# Side-chain replacements in an Fv against a helix-turn-helix regulator

The target is a helix-turn-helix transcriptional regulator from Betaproteobacteria, or possibly one domain of it.

Target sequence: MPPSIKPSDAQQRFASNMRRIRLAKNLTQEKVAEAADLHVNYISSVERAKRNISIRNIERIAIALDVPMSVLLMDEQEAQHTPAPLPASNPSKGP

Starting antibody Fv: VH: QVQLQQSGPRLVRPSQTLSLTCAISGDSVTNIYSRWSWIRQSPSRGLEWLGRTYYFNKWHNEYAVSVKSRITVNPDTSRNQFTLQLNSVTPEDTALYYCARVENPSGSGPRFYWGQGTLVTVSS VL: QSALTQPASVSGSPGQSITISCTGTSSDFDINIFVTWYQQHPDKAPKVLLYYVNKRPSGVSSRFSGSKSGNTASLTISGLQAEDQADYHCSSPGSGMTTVFGGGTKLTVL

Folding the sequences together gives this model.
């Protein structure tokens, strides 16, 4: 039997990528919600890894952030750079 | 094949409104993956992104801070075009104006499809 | 007045390497991983040269490379050639879904 993917691992990866991209584009969660035509509480829940996001909503968020969906789902770049630094922490960049 | 054809006046007097039109062929102004943008270029300021319109469930607009109080970009779905209106122009608005279709849903990075450019002079 | 600062001009001789910088201005703007570089020859629209700091579109020579350190992105052109004489621009996302261009750099090949 293939190993199961824990929901929190996949949800955490998406949430981390989404937050990184949103902050790199200087966007608030409210602005992303408006651009994606989704409720801001939904966006907040997704970024806190509390939702199993659908493919359709992944596409809406990708359109709102103006990036390919692959950037939001990327796990190979982080695998290539892990385990030494965590994706969310660079001591020189702060929180 | 996407093509963008610009039209509009080349001379505008100070305090008037600059109006340009960009006609689209080979794509629809309602394409959800496309951003319909206006960009201008002058020797003193280089390239300046002015704003965009696009459709995703509703119409969205974003405008550069420098022109936000004076700019409107409107789609026209019946004619498959979009327009720029820039109010209260001054000689500093003299520039080469481009419309552009910009898309970035692919892994190939952002792509620009440019109109032919319109040199607009703002002068008495 | 641009939130991104580029040198107005740079020059180099054929075969040399040159670097063009693009720096976010002051504390209110940090350049990010979505830096795009454009090459523009006279009387032509700009074309994308690099995106996401260092990715090359198909058809762009490996002589063009990019990097980012802190609040500065850099475009490096190695093995400089006469046809590289052009204007070079950078862009980065601004606040609220906007786009910001640098002021542009004129490269002269001596």
């Amino acid at each position: 039997m293939p190993p199961s993917i824990k929901p929190s691992d996949a949800q955490q990866r998406f949430a981390s990528n989404m937050r990184r991209i949103r902050l790199a584009k200087n966007l608030t969660q409210e602005k992303v919600a408006e651009a994606a035509d989704l409720h801001v509480n939904y966006i907040s829940s997704v970024e806190r890894a509390k939702r199993n996001i659908s493919i359709r909503n992944i596409e809406r968020i990708a359109i709102a952030l103006d990036v390919p969906m692959s950037v939001l789902l990327m796990d190979e770049q982080e695998a290539q750079h892990t385990p030494a630094p965590l994706p969310a922490s660079n001591p020189s960049k702060g929180p | 094949q996407v093509q963008l054809q610009q039209s509009g006046p080349r001379l505008v007097r100070p305090s008037q409104t600059l109006s340009l039109t960009c006609a689209i062929s080979g794509d629809s102004v309602t394409n959800i993956y496309s951003r319909w943008s206006w960009i201008r270029q002058s020797p003193s300021r280089g390239l300046e992104w002015l704003g965009r319109t696009y459709y995703f469930n509703k119409w969205h607009n974003e405008y550069a801070v420098s022109v936000k109080s004076r700019i409107t970009v409107n789609p026209d779905t019946s004619r498959n075009q979009f327009t720029l209106q820039l109010n209260s122009v001054t000689p500093e608005d003299t520039a080469l104006y481009y419309c552009a279709r910009v898309e970035n849903p692919s892994g190939s990075g952002p792509r620009f499809y440019w109109g032919q450019g319109t040199l607009v002079t703002v002068s008495s | 007045q641009s939130a991104l600062t580029q040198p107005a001009s740079v020059s180099g001789s054929p075969g040399q390497s040159i670097t063009i910088s693009c720096t976010g201005t002051s504390s209110d703007f940090d350049i990010n991983i979505f830096v795009t570089w454009y090459q523009q020859h006279p009387d032509k629209a700009p074309k994308v040269l690099l995106y996401y700091v260092n990715k090359r579109p198909s058809g762009v020579s490996s002589r063009f490379s990019g990097s980012k350190s802190g609040n500065t992105a850099s475009l490096t052109i190695s093995g400089l050639q006469a046809e590289d004489q052009a204007d070079y621009h950078c862009s980065s996302p601004g606040s609220g879904m906007t786009t910001v261009f640098g002021g542009g750099t004129k490269l002269t090949v001596l």

The site spans helices and their connecting loops. The heavy chain (HC) initially meets target A35, D37, E59, R60 and I63, while the light chain (LC) covers target A24, K25, L27 and V71. Numbering is sequential along each chain, and residues without an HC or LC label belong to the target. All structures and binding outcomes here come from modeling of the interface, and none is measured.

## 1. LC M97G

LC M97G, in CDR-L3, is predicted to be beneficial. The methionine rests against L27, whereas glycine only grazes K25, N26 and L27. The Fv repositions, so that HC N57 hydrogen-bonds to the A35 backbone and HC N104 both contacts and hydrogen-bonds to D66. Removing bulk may let the heavy chain settle more favorably. This candidate becomes the parent sequence, the base for further replacements.

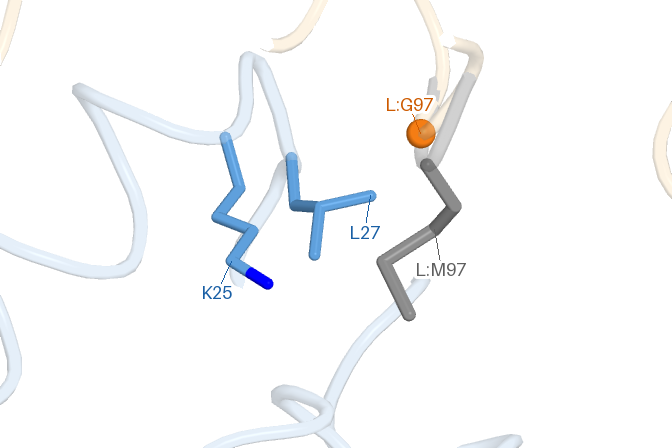
LC M97G near target K25 and L27, with the old binder overlaid on the new pose, the old side chain gray, the new one orange and target residues blue. Here and below, any dashes link polar atoms that lie close in one sampled model; the discussion ignores those that don't recur across predictions.

## 2. HC F56I/N57D/S106D

With HC F56I/N57D/S106D, the Fv is far less likely to bind, by the model. In the parent sequence's CDR-H2, HC F56 lies against A35, R60 and I63, and HC N57 touches D37 while bonding to the A35 backbone. In CDR-H3, HC S106 hydrogen-bonds to E59. The candidate has no reliable pose. Aspartates beside acidic D37 and E59 plausibly cause repulsion, but their effects cannot be separated from that of isoleucine.

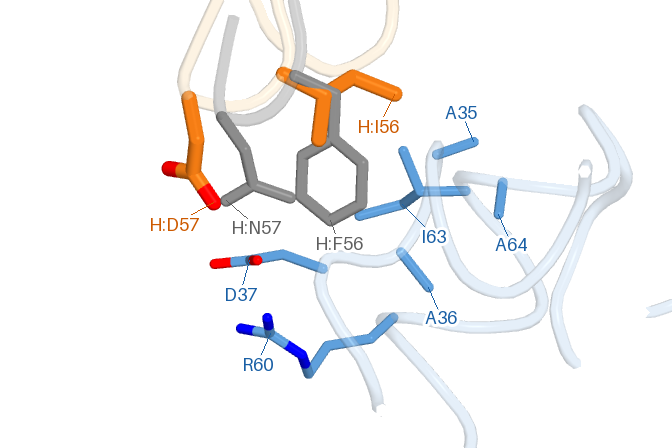
HC F56I/N57D overlaid on the parent pose, near target A35, D37, R60 and I63.

## 3. HC Y33G/S106I/G109I

HC Y33G/S106I/G109I is predicted to be strongly deleterious. It removes the hydroxyls through which HC Y33, in CDR-H1, and HC S106 bond to E59, along with the ring that covers I63. It also adds bulk where HC G109 skims P68. The model cannot place this candidate with confidence, so any of these changes could be responsible.

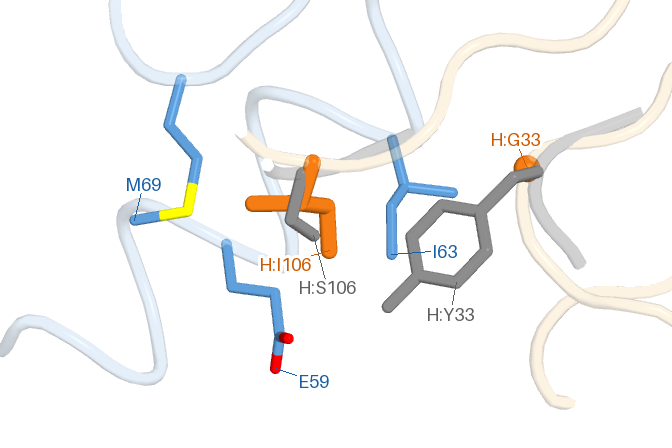
HC Y33G/S106I with target E59, I63 and M69.

## 4. HC R35K

The HC R35K candidate is predicted to bind more weakly. At this CDR-H1 position, arginine forms a salt bridge with D66 and a hydrogen bond to the I63 backbone. Lysine keeps the D66 interactions in a shifted pose but loses the backbone bond. Charge alone seems insufficient: arginine's broad guanidinium group can serve both partners at once.

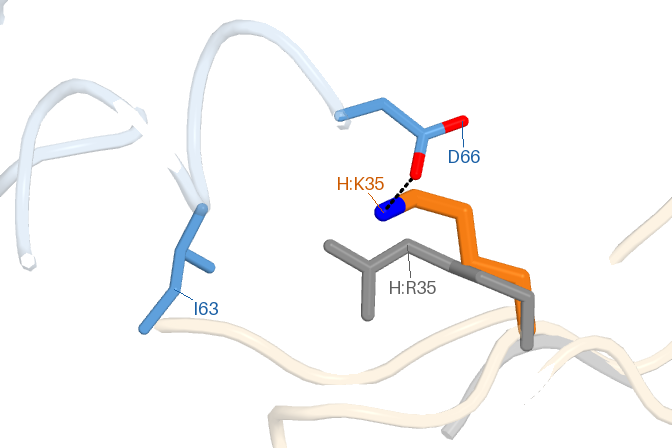
HC R35K beside target I63 and D66, with the old binder overlaid on the new pose.

## 5. LC R56V

LC R56V, in CDR-L2, is predicted to be neutral. Neither side chain has a persistent contact with the target, which fits this tolerance. The pose moves and LC F34 leaves V71 at no evident cost. The parent sequence keeps its arginine.

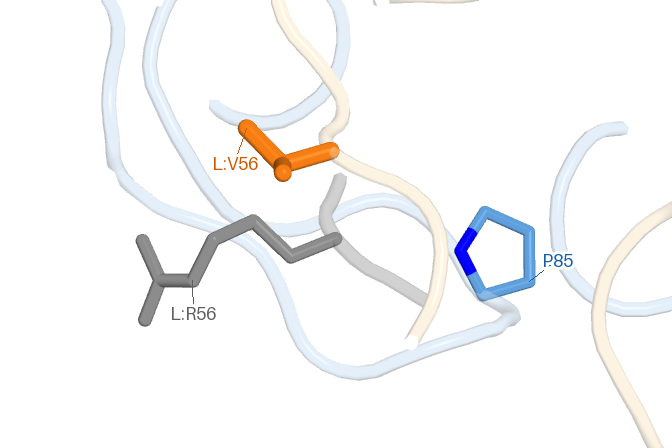
LC R56V with target P85.

## 6. HC H60Y and LC R56Y

Combining HC H60Y with LC R56Y gives a candidate predicted to bind much more weakly. In CDR-H2, HC Y60 keeps histidine's contact with A35 and adds a hydrogen bond to the E34 backbone. However, the pose shifts, separating HC F56 from A35, breaking the HC N57 bond to A35 and undoing HC K58 packing against E34. LC Y56 stays off the target, so the larger ring at HC 60 is the likelier cause, though it is not tested alone.

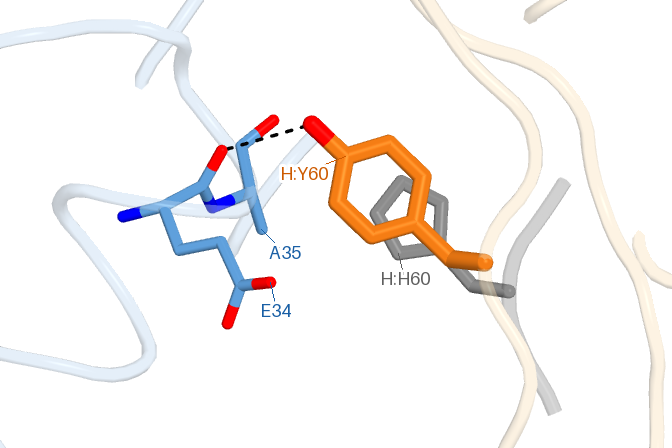
HC H60Y beside target E34 and A35.

## 7. HC R35H and LC R56I/G94T

HC R35H with LC R56I/G94T is predicted to be highly deleterious. No dependable pose emerges. Histidine, short and mostly uncharged, is unlikely to reproduce the links from HC R35 to I63 and D66. Threonine may also distort CDR-L3, where the LC G94 backbone bonds to N26, while LC R56 has no stable contact to lose.

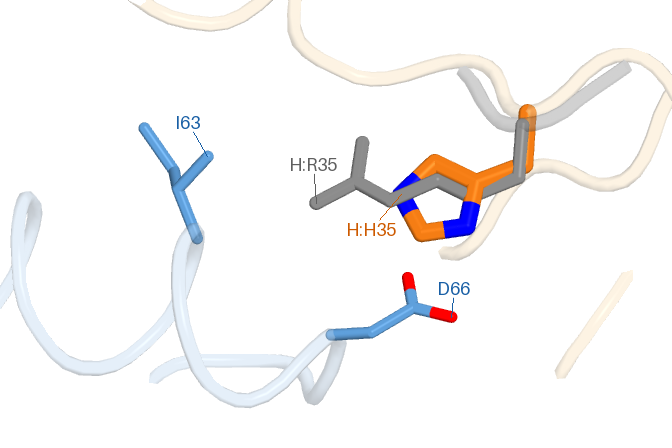
HC R35H overlaid on the parent pose, with target I63 and D66.

## 8. LC G97A

By the model, LC G97A leaves the Fv about as likely to bind as before. Glycine's faint contacts with K25, N26 and L27 disappear as the pose shifts. LC G96 loses its backbone bond to N26, and LC F34 and LC Y52 leave V71. The contacts do not explain why these losses cost so little, but a small residue appears sufficient here. Glycine is retained.

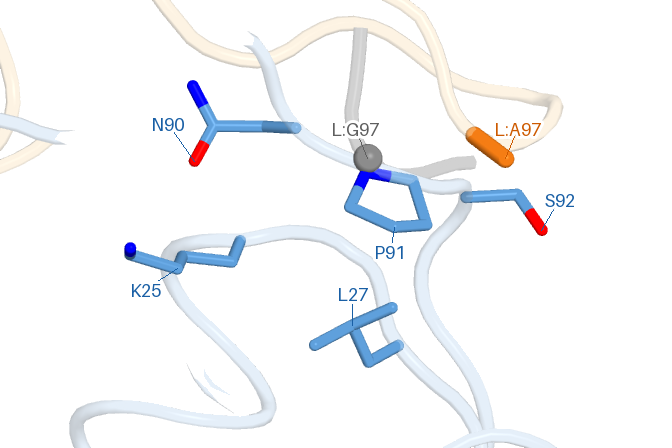
LC G97A with target K25, L27 and N90 to S92.

## 9. HC N104P and LC N32H/G94M

The candidate carrying HC N104P and LC N32H/G94M is far less likely to bind, by the model. In the parent sequence, HC N104 hydrogen-bonds to D66 and lies along D66, V67 and P68. LC N32, in CDR-L1, touches A24, and LC G94 bonds to N26. Proline cannot donate a hydrogen bond, and replacing glycine may strain CDR-L3. Without a trustworthy pose, both explanations remain tentative.

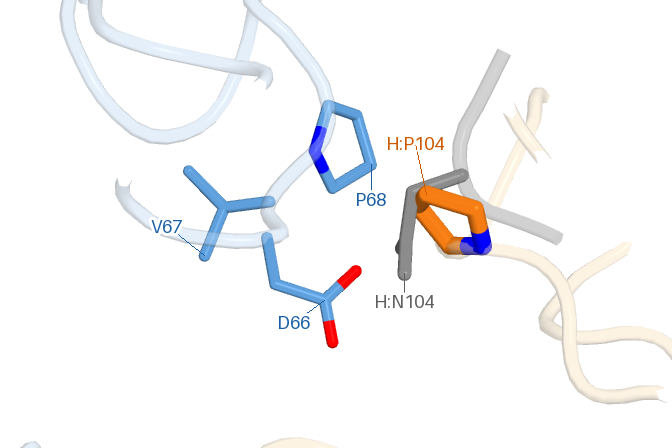
HC N104P overlaid on the parent pose, beside target D66, V67 and P68.

## 10. HC Y54V

HC Y54V, in CDR-H2, is predicted to be strongly deleterious. Tyrosine only brushes A35, and valine makes no lasting contact. In the altered pose HC H60 reaches E34, but the bonds from HC N57 to A35 and HC S106 to E59 break, and HC N104 loses its packing against D66. The large ring may support the surrounding interface despite touching little of the target.

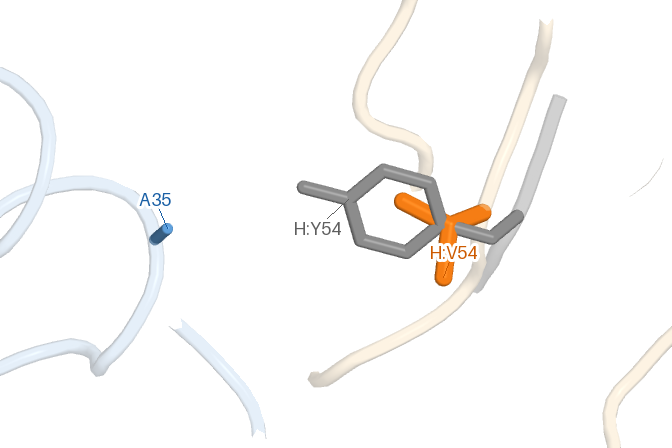
HC Y54V with target A35.

## 11. HC Y54N and LC R56P/G97K

With HC Y54N and LC R56P/G97K, the Fv is predicted to bind far more weakly. Its placement is uncertain. Losing the ring near A35 could suffice, judging by candidate 10. Lysine also returns a long side chain to the position beside K25 and L27, and proline may constrain CDR-L2 away from the interface.

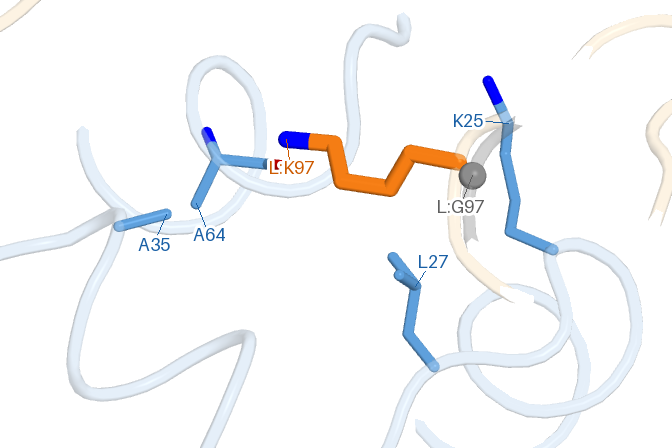
LC G97K overlaid on the parent pose, with target K25, L27, A35 and A64.

## 12. HC Y33S/N104M/S108W

HC Y33S/N104M/S108W is predicted to be deleterious. HC S33 loses tyrosine's contacts with E59 and I63. HC M104 still touches D66 but gives up the hydrogen bond and the contacts with V67 and P68. HC W108 merely skims L86 and P87, where serine skimmed P68. The shifted pose brings HC P105 against P68, but costs HC R35 its packing on D66 and both HC F56 and HC N57 their links to A35. The added nonpolar bulk apparently fails to offset these losses.

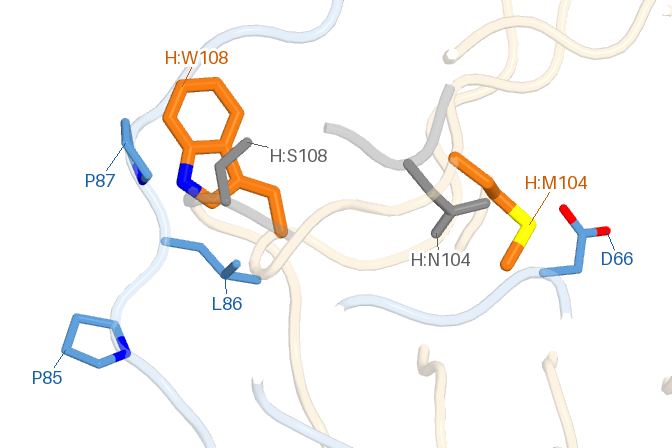
HC N104M/S108W with target D66, P85, L86 and P87, the old binder overlaid on the new pose.

## 13. HC K58R

HC K58R, in CDR-H2, is predicted to be neutral. Both residues form a salt bridge with E34, and arginine trades packing for a bond to its backbone. As the pose adjusts, HC N104 gains a bond to the D66 backbone, while LC F34 leaves V71 and LC Y52 leaves P68. Either positive side chain seems adequate, and lysine stays.

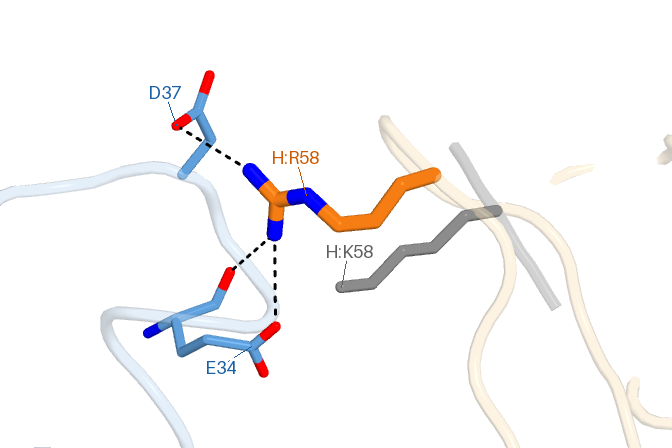
HC K58R near target E34 and D37.

## 14. HC Y54W/F56L

The HC Y54W/F56L candidate is predicted to bind more tightly. Tryptophan sits against A35, which tyrosine only grazes, while leucine keeps I63 but gives up A35 and R60. The new pose adds bonds from HC N104 to the D66 backbone and from the LC P93 backbone to N26. It loses the HC N57 bond to A35, the HC S106 bond to E59 and the LC F34 contact with V71. The larger ring may take over coverage of A35, although neither replacement is isolated. Both enter the parent sequence.

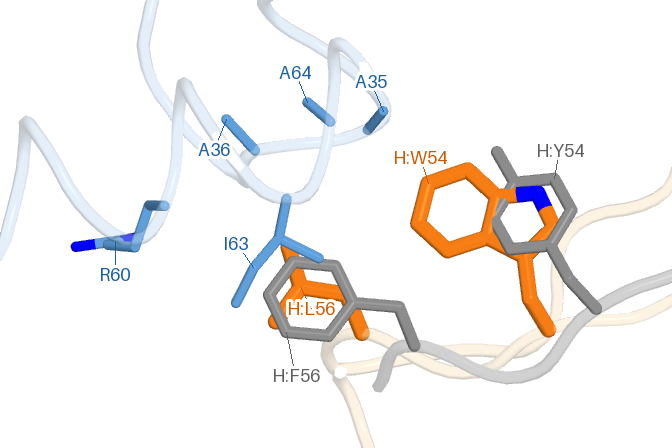
HC Y54W/F56L with target A35, A36, R60, I63 and A64.

## 15. HC P105M/G107H and LC K55R

Adding HC P105M/G107H and LC K55R makes the Fv more likely to bind, by the model. In CDR-H3, HC P105 hardly reaches P68, whereas methionine lies across A62, I63, V67 and P68. HC H107 and LC R55 lightly touch S70 and M74, respectively, from positions that previously lacked stable contacts. The pose shifts, and HC N104 loses its bond to the D66 backbone. Flexible methionine covering a hydrophobic patch is a plausible explanation, but the gain belongs to the set, and all three are kept.

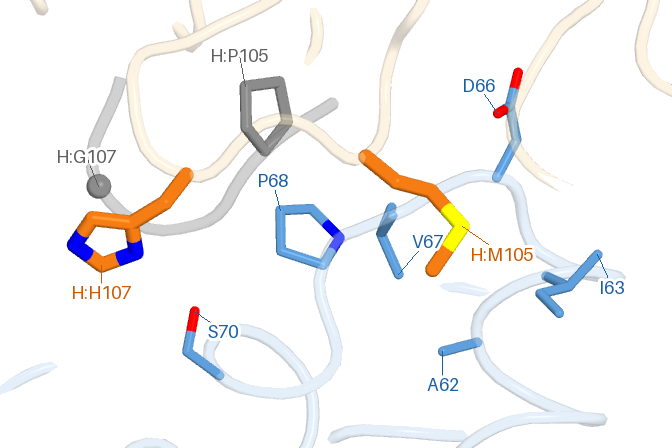
HC P105M/G107H with target A62, I63, V67, P68 and S70.

## The resulting design

Candidate 15 is the best overall, carrying HC Y54W/F56L/P105M/G107H and LC K55R/M97G. It is predicted to bind far more tightly than the starting Fv, with a confidently modeled interface.

Final sequence: VH: QVQLQQSGPRLVRPSQTLSLTCAISGDSVTNIYSRWSWIRQSPSRGLEWLGRTWYLNKWHNEYAVSVKSRITVNPDTSRNQFTLQLNSVTPEDTALYYCARVENMSHSGPRFYWGQGTLVTVSS VL: QSALTQPASVSGSPGQSITISCTGTSSDFDINIFVTWYQQHPDKAPKVLLYYVNRRPSGVSSRFSGSKSGNTASLTISGLQAEDQADYHCSSPGSGGTTVFGGGTKLTVL

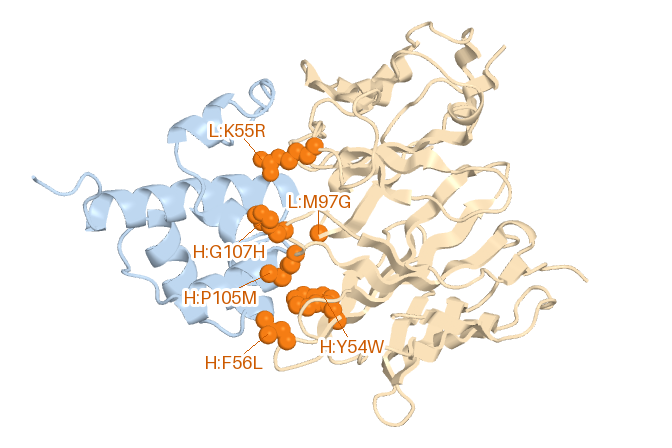
The whole final complex, with the target pale blue, the binder pale orange and side chains that differ from the start as orange spheres.

## What the predictions favor

The predictions favor nonpolar coverage of I63 and its neighbors, supplied by HC I32, HC Y33, HC L56 and HC M105, with polar partners for the surrounding acids. D66 pairs with HC R35, HC R52 and HC N104, E59 with the HC Y33 hydroxyl, and E34 with HC K58. Arginine is preferred at HC 35, whereas lysine or arginine serves at HC 58. Near A35, the model favors a large aromatic at HC 54.

On the light chain, LC N32, LC F34 and LC Y52 cover the surface around A24, V67 and V71. CDR-L3 binds K25 and N26 largely through its backbone, with glycine or alanine favored at LC 97.

The clearest changes to avoid are shrinking HC 54 and replacing HC R35. Combined replacements also argue, less directly, against acids facing D37 or E59, loss of the hydrogen-bonding groups at HC 33 and HC 104, tyrosine at HC 60 and added bulk at LC 94.